Side-chain edits in a nanobody against a Pcc1-like subunit

The target is the KEOPS complex Pcc1-like subunit from Thermoplasmata.

Target sequence: MNTFTKKIVLTISFDSEKQSCIIAGSLKPEMQKDIPHVKIVLKQNKEKIILEFSAMQTNVLRAAINSYVRWIETAYSINCI

Starting nanobody, numbered sequentially along the chain: QVQLQESGGGTVQPGGSLKLSCSAAPERISSFNVVGWFRQAPGQEREFVAGINKKGIITYYADSVKGRFTISRDNAMNAVYLQMNSVKAEDTAVYYCAADDYTSLGFDEEDYAYWGQGTQVTVSS

The two are predicted to dock like this:
């Protein structure tokens, strides 16, 4: 499992720790789904969510990141209504 | 045409800090959907370092610089910064600022339409 050579770490900063926890909670069910050839680790640190993506190929990495960013943007929009 | 301008390069000792800056003209740097930093060491491919989205809420990093480098933006100063802390010899490279109007998050050279000329960072004793 040490064959992944490309890693990107996303940091998303929210207005509060409470908002960060709400958004992280909305991501956890989606993270239960296996995505072939991608390793994803979620961490929380106060008002921040940290996502670590690992994959062998950039296109796989980009697809996974874009999917999660889209999910976060949707959850953020709902929370801010 | 849009021109990106890097500044702040120079020589720094291992373990030291350096802050790079990127600005744009005639457009302001804040007008781009994404701004990123790349670097190229001699004999190496240009590699992604860090990126920041238009709103500044999302920052993202190559694993090699995680925890040591911080990308930020200051729209009032018309600048995007790369704060380099705890620098290592392997950070020696020409650092390039890049920007794009459309890409949500860019990770490859092909994701960025506009490029600066580069600024040299040298880590040596």
């Amino acid at each position: 499992m040490n064959t992944f050579t490309k890693k990107i770490v996303l940091t998303i900063s929210f207005d509060s720790e409470k908002q960060s926890c709400i958004i992280a909670g909305s991501l956890k069910p989606e993270m239960q789904k296996d995505i072939p050839h991608v390793k994803i680790v979620l961490k929380q640190n106060k008002e921040k969510i940290i996502l670590e993506f690992s994959a062998m190929q950039t296109n796989v990495l980009r697809a996974a990141i874009n999917s999660y960013v889209r999910w976060i943007e949707t959850a953020y929009s709902i929370n801010c209504i | 045409q849009v021109q990106l301008q890097e500044s702040g390069g120079g020589t720094v000792q291992p373990g030291g800090s350096l802050k790079l800056s990127c600005s744009a003209a005639p457009e302001r740097i804040s007008s781009f959907n994404v701004v990123g930093w790349f670097r190229q060491a001699p004999g190496q491919e240009r590699e992604f370092v860090a990126g920041i989205n238009k709103k500044g809420i999302i920052t993202y990093y190559a694993d090699s610089v995680k925890g040591r480098f911080t990308i930020s933006r200051d729209n009032a100063m018309n600048a995007v910064y790369l704060q380099m802390n705890s620098v290592k010899a392997e950070d020696t490279a020409v650092y390039y600022c890049a920007a794009d109007d459309y890409t949500s998050l860019g990770f490859d050279e092909e994701d960025y339409a506009y490029w600066g000329q580069g600024t040299q960072v040298t880590v040596s004793s």

All structures and changes in binding described here are computed predictions, and none has been checked by measurement.

Problem. What follows from glycine in place of Asp111, in the binder's CDR3 loop?

Solution. Predicted affinity increases, and this becomes the working design. Asp111 forms a salt bridge with target Arg62, whereas glycine makes no lasting contact, so the contacts do not explain the gain.

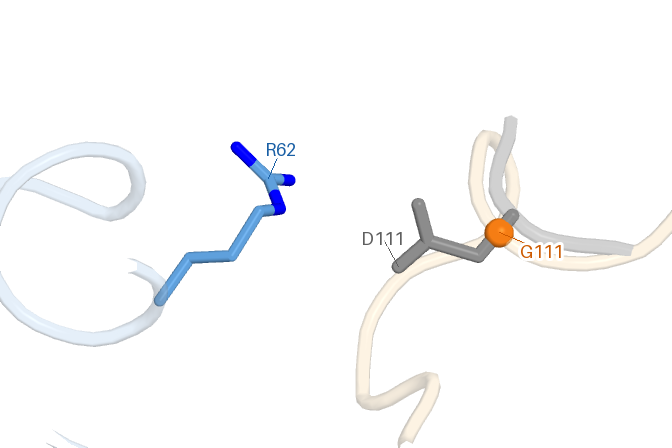
Glycine (orange) in place of Asp111 (gray), with target Arg62 (blue). Throughout, dashed lines are the polar contacts of just the one model drawn; the discussion ignores those that don't recur across predictions.

Problem. How does the binder fare with leucine in place of Phe107, also in CDR3?

Solution. It scores far below the working design. Phe107 rests against target Ile8, on a strand, and Thr58, Leu61, Arg62 and Ile65, on a helix. The leucine design cannot be placed reliably, perhaps because a smaller side chain underfills this largely nonpolar site.

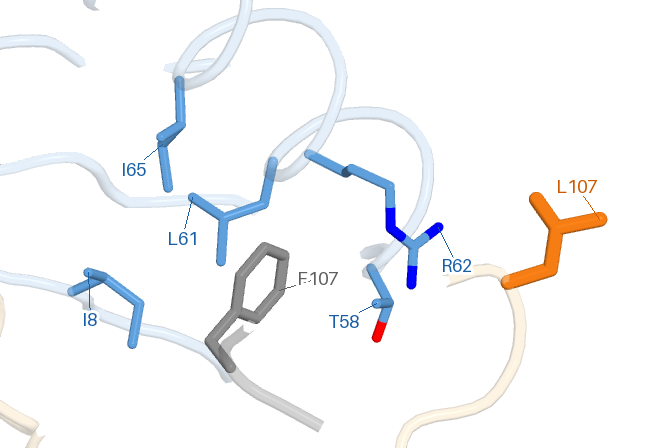
Leucine in place of Phe107, overlaid on the earlier pose, with target Ile8, Thr58, Leu61, Arg62 and Ile65.

Problem. What is the effect of glutamate in place of Asp108, the next binder residue?

Solution. Predicted affinity decreases, so aspartate stays. Asp108 forms a salt bridge with target Arg62, while the glutamate design has no dependable binding geometry. Since the charge is the same, the extra length may be the difficulty.

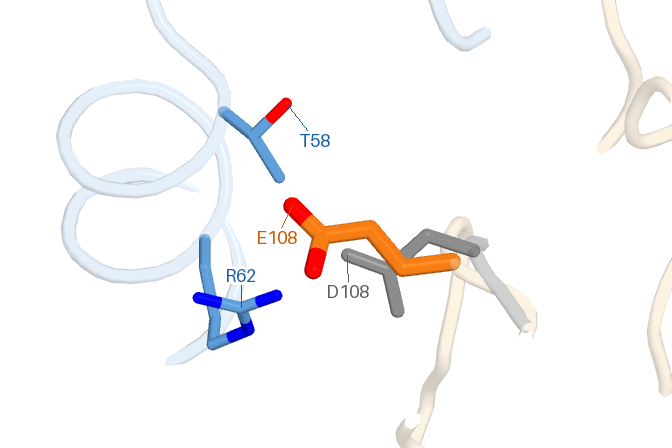
Glutamate in place of Asp108, overlaid on the earlier pose, with target Thr58 and Arg62.

Problem. How does a binder with isoleucine in place of Phe107 compare?

Solution. It is inferior by the score and is set aside. Isoleucine touches the same target residues as phenylalanine, so lost partners cannot be the reason. A branched side chain may fit them less snugly than a flat ring.

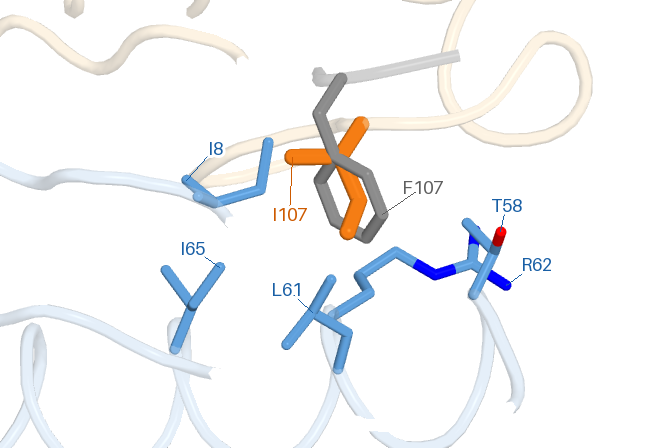
Isoleucine in place of Phe107, with target Ile8, Thr58, Leu61, Arg62 and Ile65.

Problem. In the binder's CDR2 loop, what comes of phenylalanine in place of Tyr60?

Solution. Predicted affinity is essentially unchanged, and tyrosine is retained. Tyr60 lies against target strand residues Ile8 and Leu10, while phenylalanine keeps only Leu10. The hydroxyl appears to contribute little.

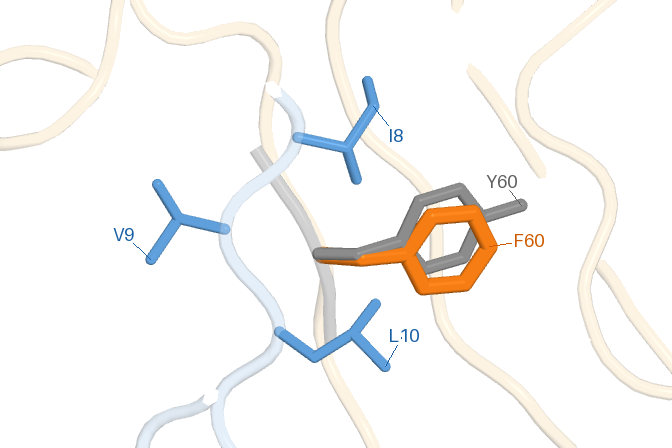
Phenylalanine in place of Tyr60, with target Ile8, Val9 and Leu10.

Problem. What happens to the binder with alanine in place of Tyr60?

Solution. It scores about level with the working design and is not adopted. Alanine keeps target Leu10 but loses Ile8. Elsewhere, binder Asn53 gains a hydrogen bond to target Glu73, binder Ser104 meets target Asn66, and binder Leu105 leaves target Val69. The new contacts may offset the missing ring, or the ring may simply add little.

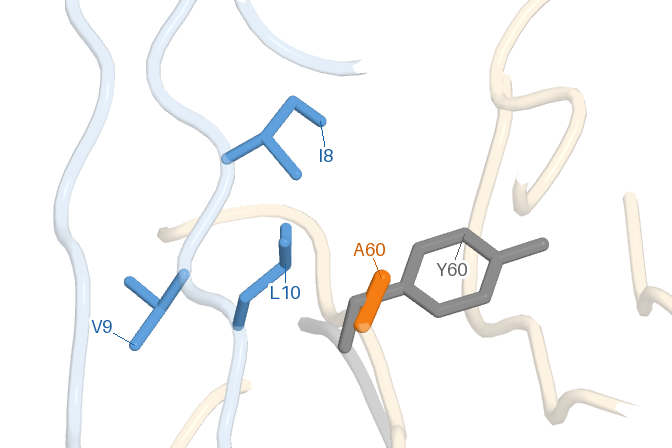
Alanine in place of Tyr60, with target Ile8, Val9 and Leu10.

Problem. Where does methionine in place of Tyr60 leave the binder?

Solution. It is superior by the score and becomes the working design. Methionine keeps target Ile8 and Leu10 and also reaches Ile65, suggesting that a flexible nonpolar chain suits the space between strand and helix.

Shifts elsewhere may contribute. Binder Asn53 gains a hydrogen bond to target Glu73, and binder Lys55 and Ile58 meet target Tyr76 and Ile72, respectively. Binder Asp63 loses a salt bridge with target Lys7, and binder Leu105 leaves target Val69.

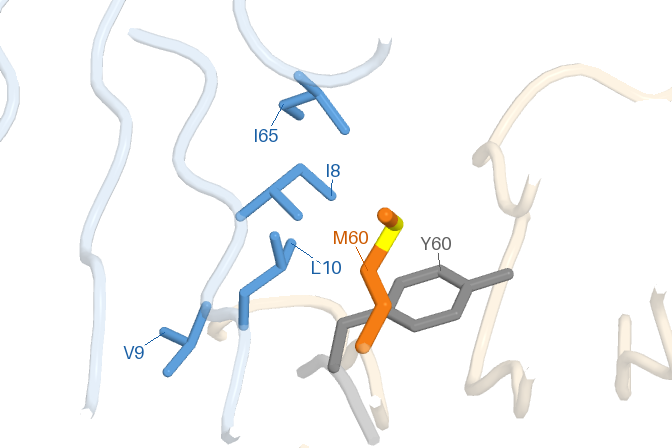
Methionine in place of Tyr60, with target Ile8, Val9, Leu10 and Ile65.

Problem. With Met60 now in the binder, what does leucine in place of Phe107 do?

Solution. Predicted affinity decreases sharply, and the edit is dropped. Leucine holds target Ile8 and Ile65 but gives up Thr58, Leu61 and Arg62, consistent with poorer filling of the site. Binder Lys66 also loses its salt bridge with target Glu52.

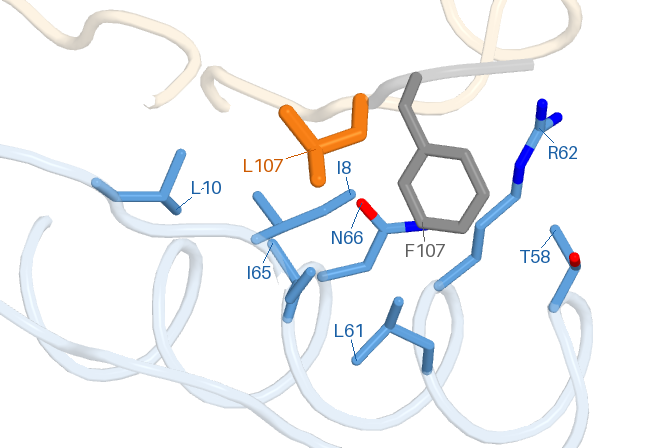
Leucine in place of Phe107, with target residues including Ile8, Thr58, Leu61, Arg62 and Ile65.

Problem. How does the binder respond to aspartate in place of Gly111, restoring the starting residue?

Solution. It scores about the same, so glycine remains. Neither residue holds a stable target contact here. Binder Ile58 gains target Glu73, while binder Lys55 and Asp108 lose their packing against target Tyr76 and Arg62, respectively. Glycine's earlier advantage seems to depend on the surrounding sequence.

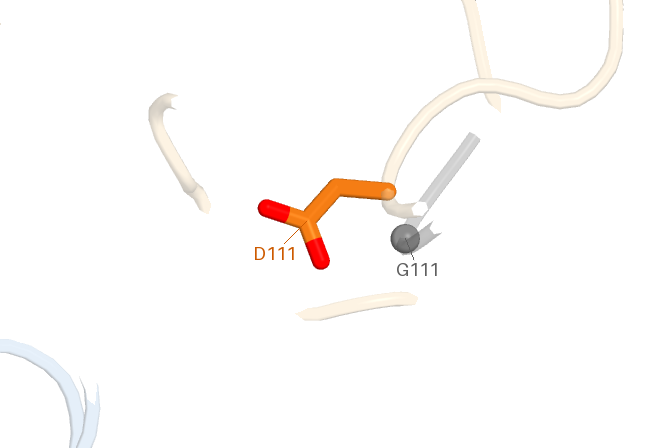
Aspartate in place of Gly111, with no target residue near enough to draw.

Problem. What results from methionine in place of Thr59, in the binder's CDR2?

Solution. This design scores above the working design and replaces it. Both residues pair backbone to backbone with target Thr11. Threonine adds another hydrogen bond to that backbone, whereas methionine packs against Thr11, and this nonpolar cover may be worth more. The gain comes even though binder Met60 leaves target Ile65 and binder Asp63 loses its backbone hydrogen bond with target Lys7.

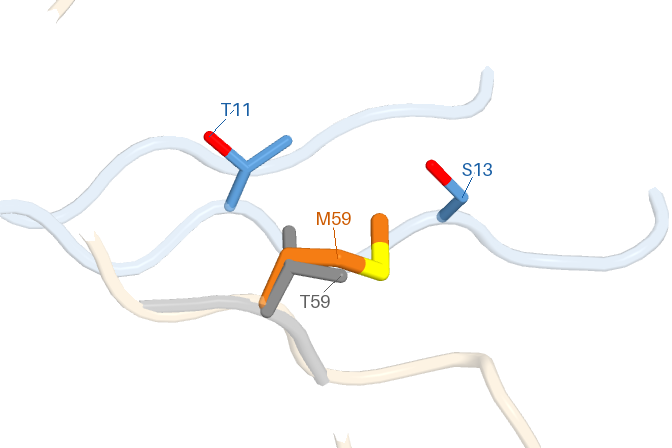
Methionine in place of Thr59, with target Thr11 and Ser13.

Problem. In a binder carrying both new methionines, how does leucine in place of Phe107 fare?

Solution. It is far inferior by the score, so phenylalanine stays. Leucine loses only target Arg62, while binder Ile58 gains target Leu10 and binder Asp63 regains its backbone bond with target Lys7. So large a penalty suggests that closeness of fit matters beyond which residues are touched.

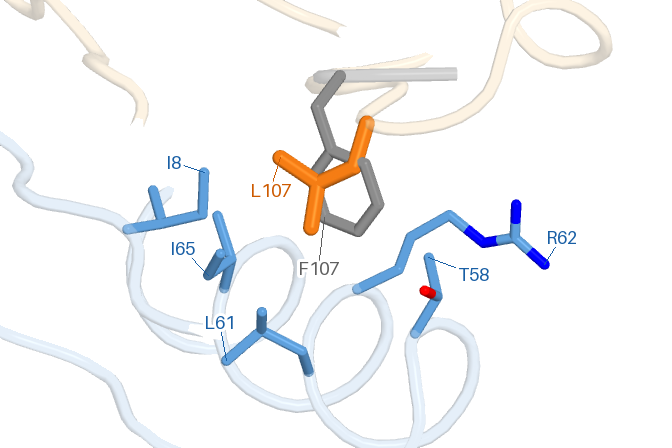
Leucine in place of Phe107, with target Ile8, Thr58, Leu61, Arg62 and Ile65.

Problem. What does tyrosine in place of Met60, a return to the starting residue, do to this binder?

Solution. Predicted affinity decreases greatly, and methionine is kept. Met60 contacts target Ile8 and Leu10, but the tyrosine design yields no trustworthy pose. Tyrosine is accommodated beside binder Thr59 in earlier designs, so Met59 may favor an arrangement with less room for the ring.

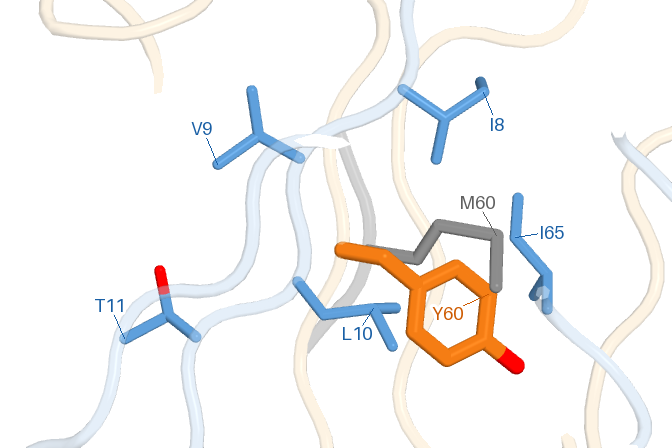
Tyrosine in place of Met60, overlaid on the earlier pose, with target Ile8, Val9, Leu10, Thr11 and Ile65.

Problem. How does histidine in place of Ile58, in the binder's CDR2, turn out?

Solution. It scores far below the working design and is discarded. Ile58 sits against target Ile12 on the strand and Ile72 on the helix. With histidine the binder's placement is uncertain, plausibly because a polar ring suits these hydrocarbon neighbors poorly.

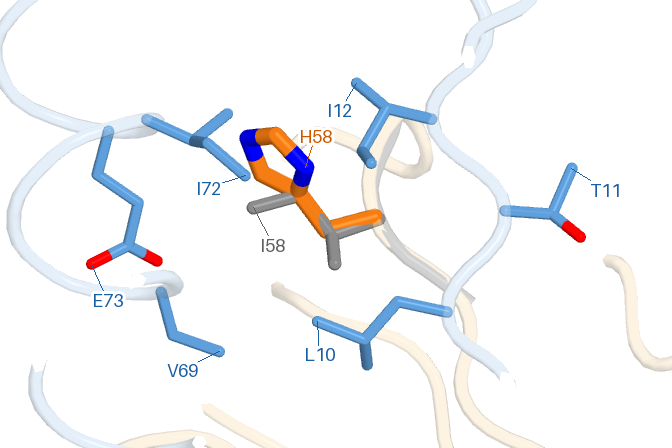
Histidine in place of Ile58, overlaid on the earlier pose, with target residues including Ile12 and Ile72.

Problem. What is the outcome for a binder with threonine in place of Phe107?

Solution. Predicted affinity decreases steeply, and the working design stands. Threonine retains target Ile8 but none of the ring's helix contacts, and is probably too small and polar for the site. Binder Met60 regains target Ile65 without making up the loss.

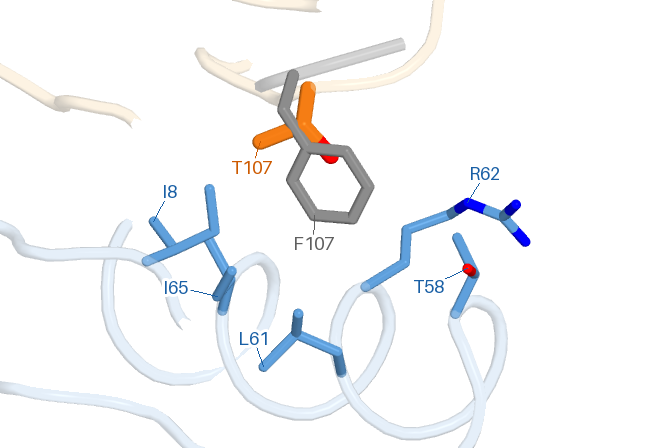
Threonine in place of Phe107, with target Ile8, Thr58, Leu61, Arg62 and Ile65.

Problem. How does the binder score with glutamate in place of Ile58?

Solution. It is far inferior by the score, so isoleucine stays. No reliable complex emerges to show what replaces the packing against target Ile12 and Ile72. Burying a charge there is likely costly, and nearby target Glu73 may repel it.

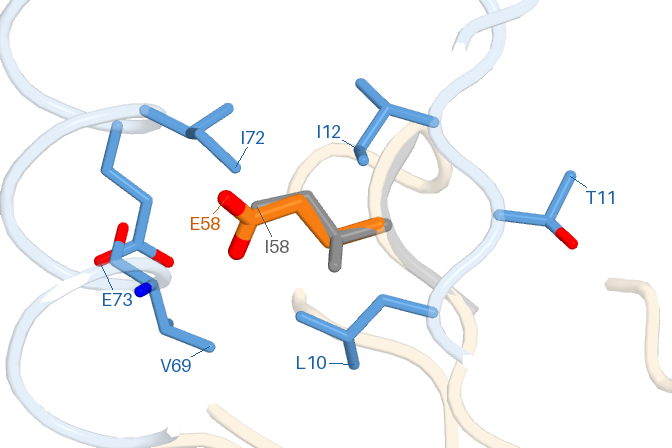
Glutamate in place of Ile58, overlaid on the earlier pose, with target residues including Ile12, Ile72 and Glu73.

Problem. What does tyrosine in place of Phe107 mean for the binder?

Solution. It scores far below the working design and is not kept. Tyrosine preserves the ring's contacts and adds a hydrogen bond to the backbone of target Thr58, while binder Met60 regains target Ile65. These contacts do not account for the drop, though the hydroxyl may crowd the site or be costly to strip of water.

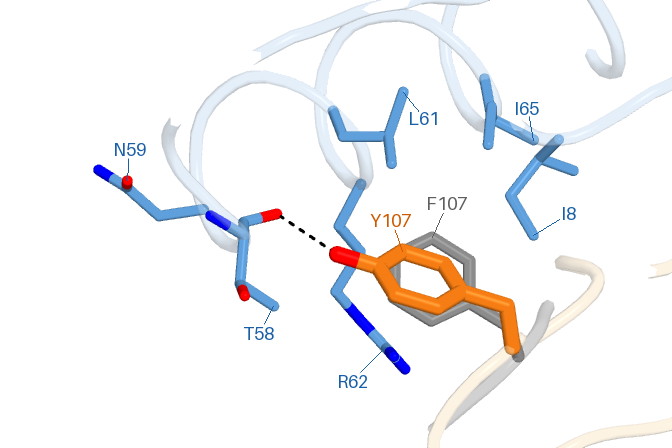
Tyrosine in place of Phe107, with target Ile8, Thr58, Asn59, Leu61, Arg62 and Ile65.

The best design overall carries methionine in place of Thr59, methionine in place of Tyr60 and glycine in place of Asp111. Its predicted affinity is far above that of the start, and its interface is modelled with confidence.

Final sequence: QVQLQESGGGTVQPGGSLKLSCSAAPERISSFNVVGWFRQAPGQEREFVAGINKKGIIMMYADSVKGRFTISRDNAMNAVYLQMNSVKAEDTAVYYCAADDYTSLGFDEEGYAYWGQGTQVTVSS

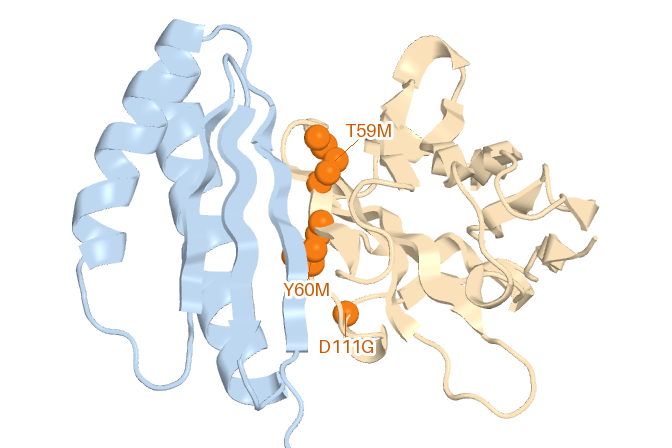
The whole final complex, with the target pale blue, the binder pale orange and the side chains that differ from the start as orange spheres.

The predictions favor a binder that pairs with the target's strand, through backbone hydrogen bonds from binder Ile57, Met59 and Tyr61 to target Ser13, Thr11 and Val9, respectively. Along this stretch they favor nonpolar side chains: isoleucine at 58 against target Ile12 and Ile72, methionine at 59 against target Thr11, and methionine at 60 against target Ile8 and Leu10. In CDR3 they favor Phe107 between the target's strand and helix, and Asp108 paired with target Arg62. Binder position 111 needs no target contact, and glycine's benefit there depends on context.

The predictions disfavor histidine or glutamate at binder position 58, the longer glutamate at 108, and tyrosine at 60 once Met59 is present. Most consistently, they disfavor replacing Phe107, where leucine, isoleucine, threonine and even tyrosine all score below the plain aromatic ring.